Substitutions in a minibinder against a DUF302 protein

The target is a DUF302 domain-containing protein from Gammaproteobacteria.

Target sequence: MIYKKQTAKSVTTAFEAMQAAVKAHGFGVLHTYDFKQTLADKGFPLAHGCIVMEVCNPKQASEVLAMDMALNMALPCRVSIYEQDGTTWIGMVPPTEQLSLISGDERIAEAARGVEAAMKEMIDEAA

Starting binder sequence: MSEEEREERIIEALARIYGDSPAFWAFALSNARFLGFSEEEIDEIEDEGIAEVARSGEEFSIANAAKAMLRLANRLYRERNS

All structures and binding effects described here are predicted by computation, and none has been measured.

The first design carries N31E, in the binder's second helix, and is predicted to be tolerated. The asparagine hydrogen-bonds to target N72, including its backbone. Glutamate gives that up for a salt bridge to target R78, while binder L35 loses touch with N72. One polar interaction seems to pay for another, and the starting design remains the incumbent.

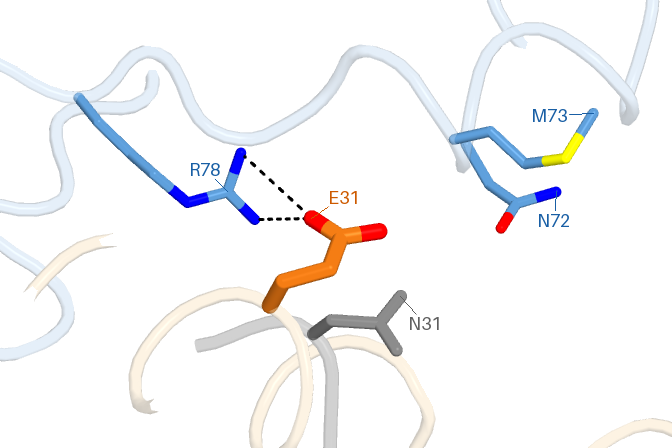
N31E with target N72, M73 and R78, the old side chain in gray, the new in orange and the target's residues in blue. Dashes in these pictures mark polar contacts in a single prediction; a bond that most other predictions lack is treated as absent in the text.

A26R, in the same helix, underperforms in silico. The alanine's methyl group sits against target Y33, F35 and V52, a largely hydrophobic patch. With arginine the binder cannot be placed reliably, so there are no new contacts to read, but a long, charged side chain is plausibly a poor match for that spot.

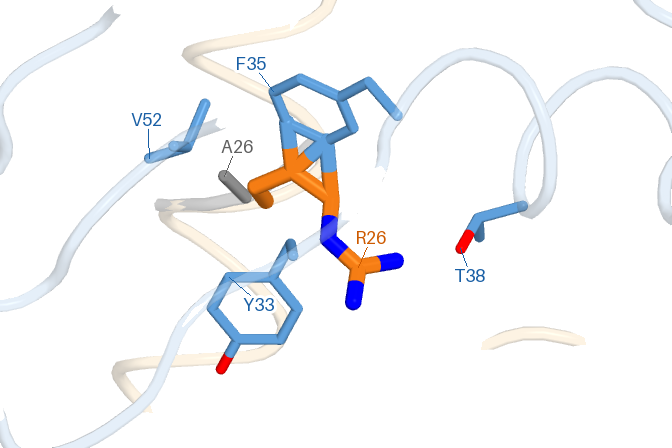
A26R with target Y33, F35, T38 and V52.

F60I, in a binder loop, makes no appreciable difference to the prediction. Isoleucine rests against target F44 as the phenylalanine does, suggesting that the contact needs no aromatic partner. Binder P22, W25 and I62 also pick up target L39, K42 and F44, respectively, without any net benefit.

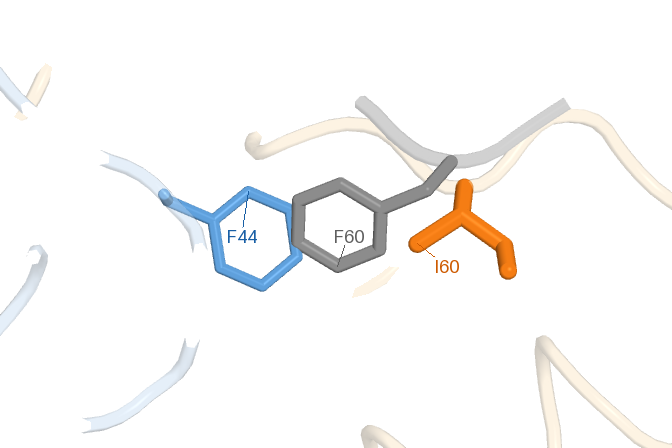
F60I beside target F44.

Together, F34Y in the second helix and E46K in the third are predicted to be damaging. In the incumbent, F34 lies against target L65, N72, L75 and P76, and E46 forms a salt bridge with target K42. The new complex is too uncertain to inspect. Facing one lysine with another is an obvious suspect, but the tyrosine's hydroxyl could also be responsible.

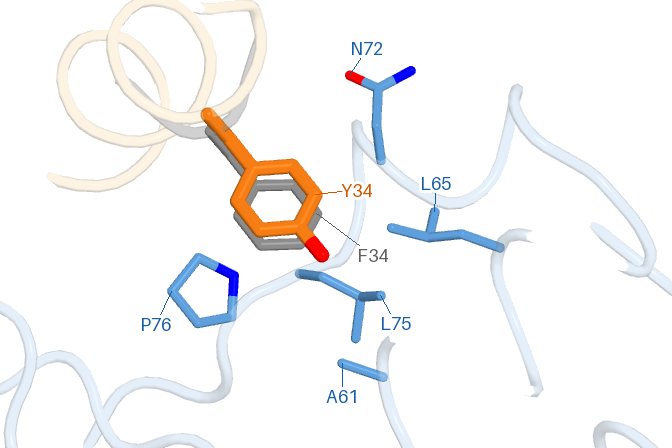
F34Y with target L65, N72, L75 and P76.

L29M is predicted to be neutral. Methionine takes over the leucine's contact between the second helix and target Y33, as one might expect of a similarly sized hydrophobe. Binder D43 gains a salt bridge to target K42 and binder A26 slips away from Y33, leaving no reason to replace the incumbent.

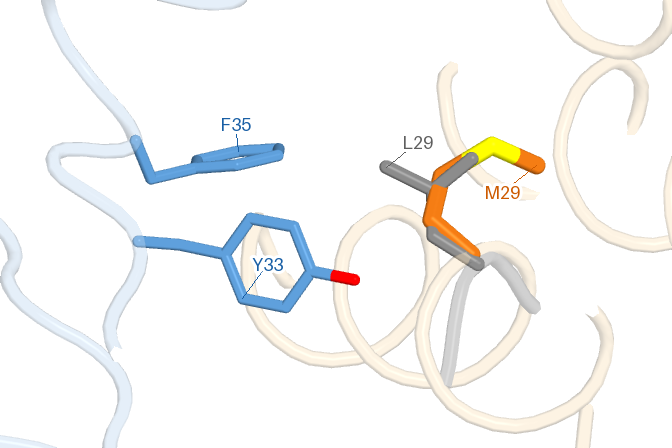
L29M with target Y33 and F35.

F60V performs on a par with the incumbent in silico. Even valine reaches target F44 from this loop, and binder P22, W25 and I62 add the same contacts as with isoleucine. The size of the hydrophobe at position 60 appears to matter little.

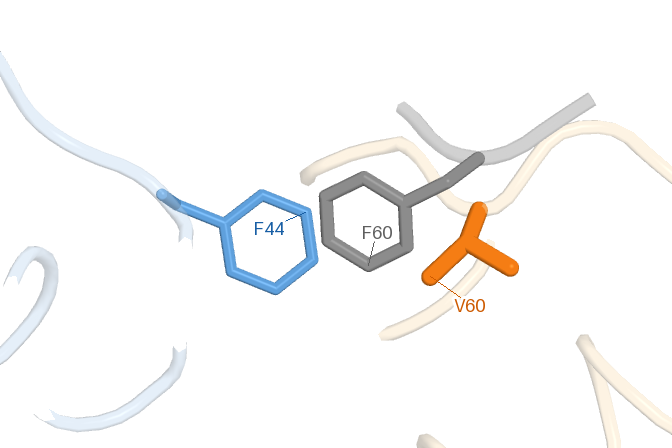
F60V beside target F44.

The next design pairs Y18F, in the first helix, with A26L and is predicted to be tolerated, though its binding geometry is unreliable. Phenylalanine lacks the hydroxyl that lets Y18 hydrogen-bond to target Q98 while touching target V93. Leucine adds bulk where A26 meets target Y33, F35 and V52. Whether either side chain fits is unresolved, and neither is kept.

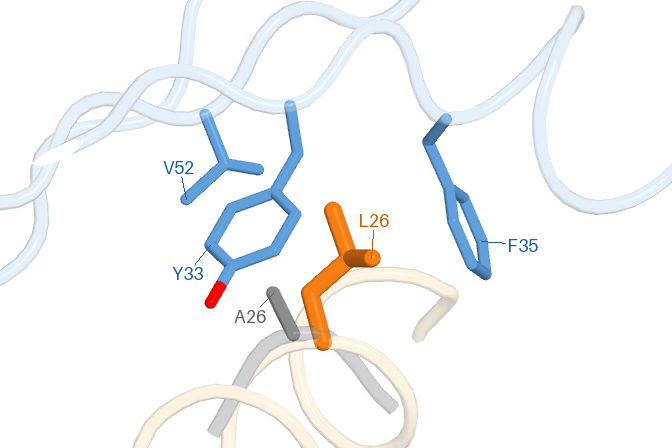
A26L with target Y33, F35 and V52.

R33H leaves the predicted binding essentially unchanged. From the second helix, arginine lies along target H31 and Y33, hydrogen-bonds to the tyrosine and forms a salt bridge with target E54. Histidine retains only H31, and binder A26 loses target Y33. The arginine's polar interactions may be worth little more than the water they displace.

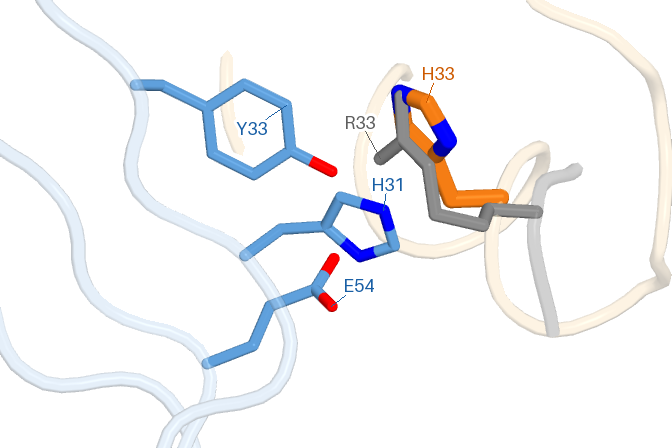
R33H with target H31, Y33 and E54.

Combining F27I, in the second helix, with F60N has no clear effect in silico. Isoleucine keeps the phenylalanine's contact with target R78 but not with target M73. N60 makes no consistent contact, although binder V53 now meets target F44. Binder L14, N31 and E46 also lose interactions. The two substitutions could be individually neutral or could offset each other.

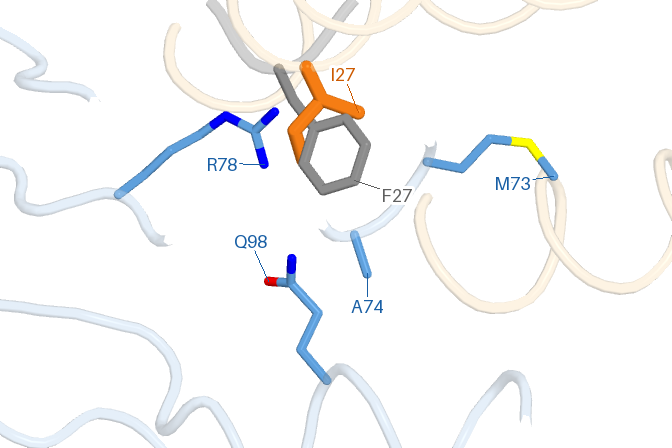
F27I with target M73, A74, R78 and Q98.

F60R is predicted to stabilize the complex and becomes the incumbent. Where phenylalanine only touches target F44, arginine lies against target G43 and F44 and hydrogen-bonds to the backbone of target K42 and G43. Binder I50 also reaches F44. The gains at binder P22 and W25 recur, but they accompany the neutral isoleucine and valine too, so the backbone hydrogen bonds are the likelier source of the advantage.

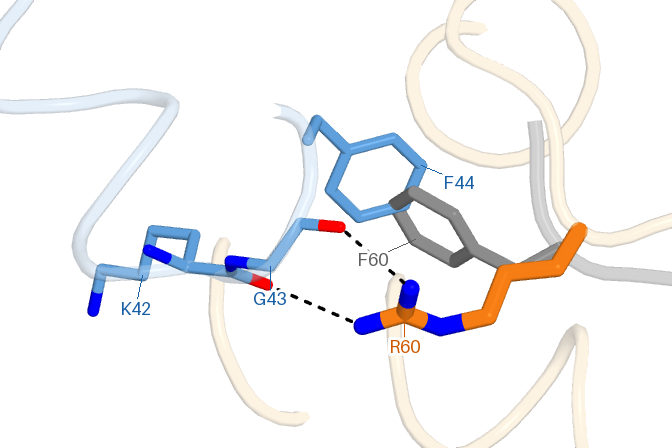
F60R with target K42, G43 and F44.

R6E, a charge reversal in the first helix, is predicted to be tolerated. Arginine forms a salt bridge with target D68 and hydrogen-bonds to the backbone of target I102, whereas glutamate finds no lasting partner. Binder E7, S30 and L35 lose contacts as well. A new hydrogen bond from binder R9 to the backbone of target L101 may compensate, and R6 stays.

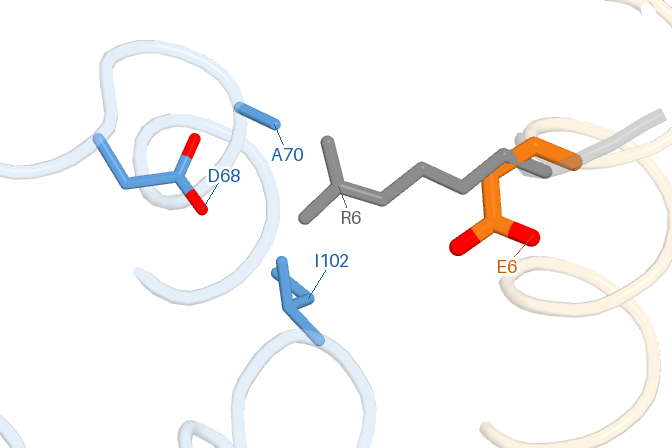
R6E with target D68, A70 and I102.

With I10V in the first helix and F34W, the design matches the incumbent in silico. The shorter valine keeps target M73 but loses target I102. Tryptophan extends the ring's contact from target L65 and P76 to N72 and L75, while binder Y18, W25 and L35 shed contacts. Covering more of the target at position 34 brings no net gain in this pairing.

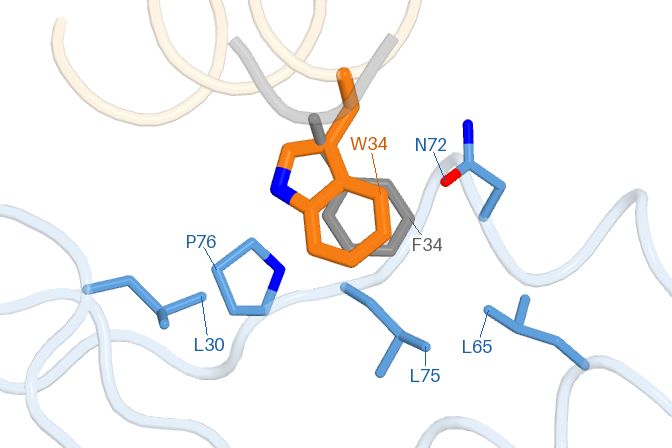
F34W with target L65, N72, L75 and P76.

A26T with E46D is predicted to destabilize the complex, and no dependable binding mode emerges. Threonine brings a branched, polar group to the alanine's site against target Y33, F35 and V52. Aspartate keeps the charge that pairs with target K42 but has less reach. Either could be at fault, though every design so far that enlarges position 26 has an uncertain geometry.

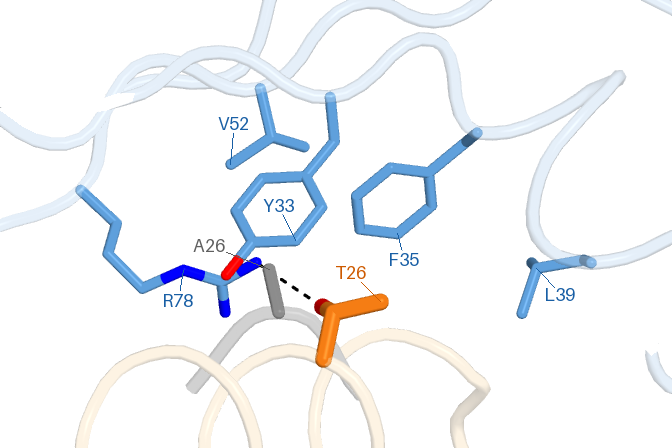
A26T with target Y33, F35, V52 and R78.

L35V, in the second helix, is neutral in the prediction. Valine still touches target N72, so the leucine's extra length seems dispensable. Binder Y18 loses its close fit against target Q98, and binder S30 its hydrogen bond to target E54, at no evident cost.

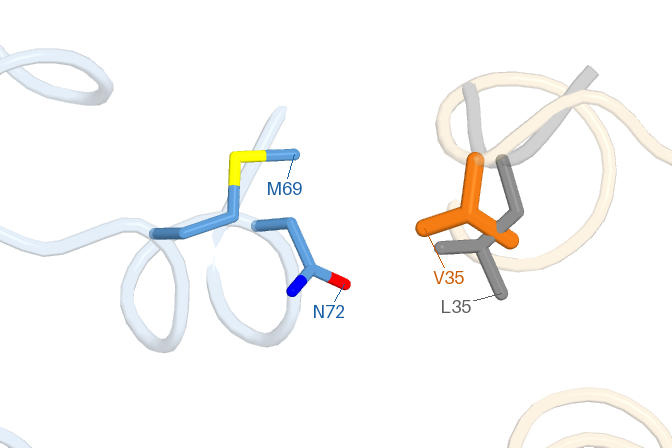
L35V with target M69 and N72.

I50R underperforms the incumbent in silico. The isoleucine projects from the third helix onto target K42 and F44, and with arginine the binder's position becomes uncertain. A reasonable inference is that the substitution removes a compact hydrophobic contact while setting a positive charge beside the target's lysine.

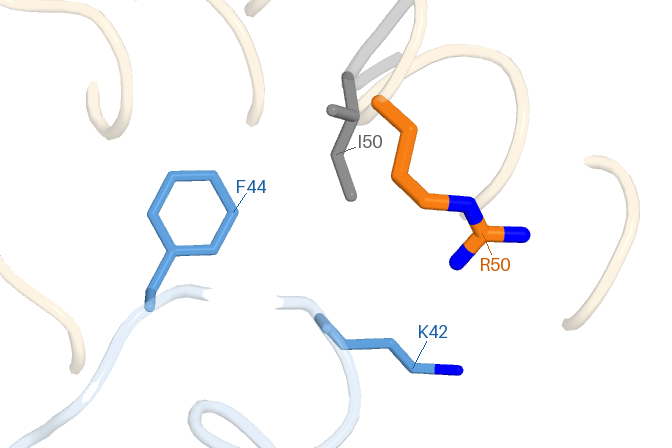
I50R with target K42 and F44.

F27V outperforms the incumbent in silico by a wide margin and replaces it. Phenylalanine touches target M73, A74 and R78, and valine only R78. Binder L14 now reaches M73 and binder F34 reaches target M69, while binder S30 and R33 lose interactions with target E54. The smaller side chain may let the helices settle more comfortably. However, isoleucine also touches only R78 and shows no gain alongside F60N, so the contacts do not fully explain the effect.

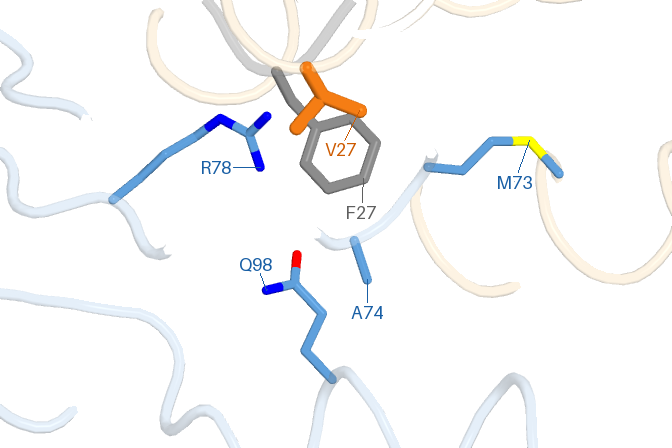
F27V with target M73, A74, R78 and Q98.

E7R, in the first helix, and L29A are together predicted to be tolerated. Arginine makes firmer contact with target M73, which the glutamate only grazes, and alanine still meets target Y33 despite its size. Binder D43 gains a salt bridge and a backbone hydrogen bond with target K42, while binder A65 loses target F44. Neither substitution is carried forward.

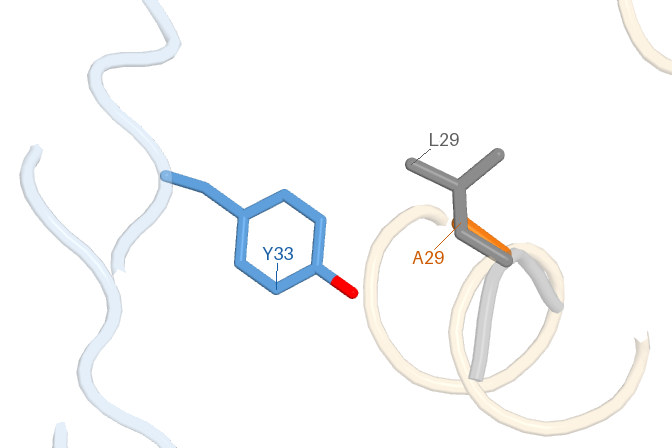
L29A beside target Y33.

F34N with R60K is predicted to be advantageous, and this design becomes the incumbent. Phenylalanine lies against target L65, M69 and N72; asparagine stays against N72 and hydrogen-bonds to the backbone of target N72 and L75. Lysine preserves the arginine's contacts with target G43 and F44, but not the hydrogen bond to the K42 backbone. Elsewhere, binder S30 hydrogen-bonds to target Y33 and E54 and binder I11 meets target M73, while binder W25 and N31 lose interactions. This comparison alone cannot divide the credit.

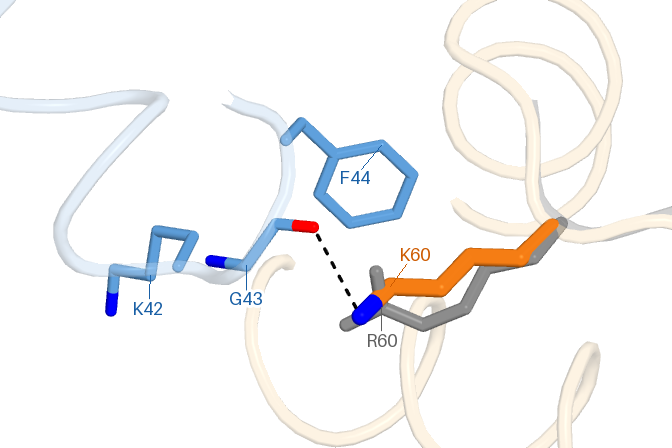
R60K with target K42, G43 and F44.

N34F, which restores the ring while keeping K60, is predicted to destabilize the complex. Phenylalanine returns to target L65, M69 and N72 but cannot make the asparagine's backbone hydrogen bonds. The recent gains at binder I11 and S30 disappear, although S30 finds target R78 and binder W25 regains target K42. This isolates N34 as beneficial, probably because its amide satisfies the target's backbone, and the incumbent stands.

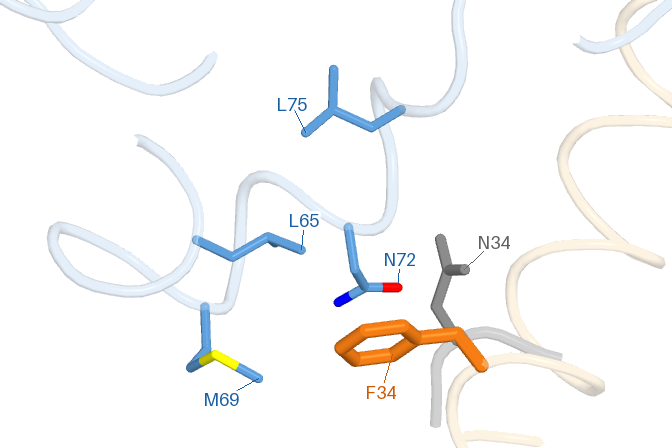
N34F with target L65, M69, N72 and L75.

The best design overall carries F27V, F34N and F60K. It far outperforms the starting design in silico, and its interface is modelled with confidence.

Final binder sequence: MSEEEREERIIEALARIYGDSPAFWAVALSNARNLGFSEEEIDEIEDEGIAEVARSGEEKSIANAAKAMLRLANRLYRERNS

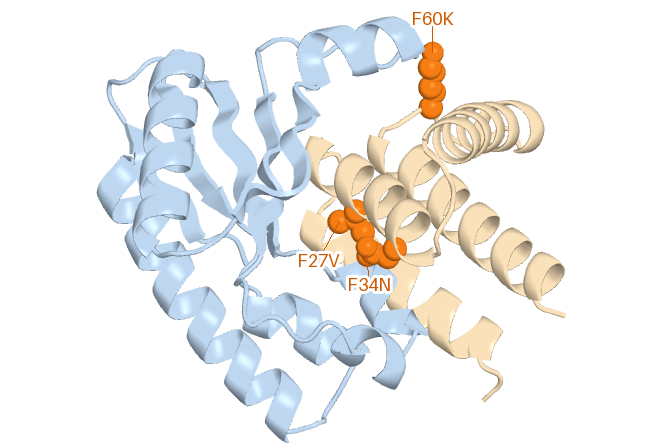
The whole final complex, with the target in pale blue, the binder in pale orange and side chains that differ from the start as orange spheres.

Against this target, the predictions favor a hydrophobic interface with well-placed hydrogen bonds to the target's backbone. In the first helix, binder I10, I11, A13, L14, I17 and Y18 cover target M73, V93, Q98, L101 and I102. In the second, binder P22, W25 and A26 cover the patch around target Y33, F35 and L39. Much of this surface is never varied, so its role is inferred from the structure.

The clearest preferences are at binder positions 27, 34 and 60. Position 27 favors a small valine over phenylalanine beside target R78. Position 34 favors asparagine, which can bond to the backbone of target N72 and L75. Position 60 favors a long hydrogen-bond donor, arginine or lysine, that lies along target F44 and reaches the backbone of target G43, with no direct evidence that lysine is the better one. Binder positions 6, 29, 31, 33 and 35 accept the alternatives tried, and gaining or losing a salt bridge is by itself a poor guide.

The predictions argue for keeping binder A26 small and I50 hydrophobic, and against arginine at either. Binder E46 is also best left facing target K42, though its replacements underperform only in pairs and the blame cannot be assigned to it alone.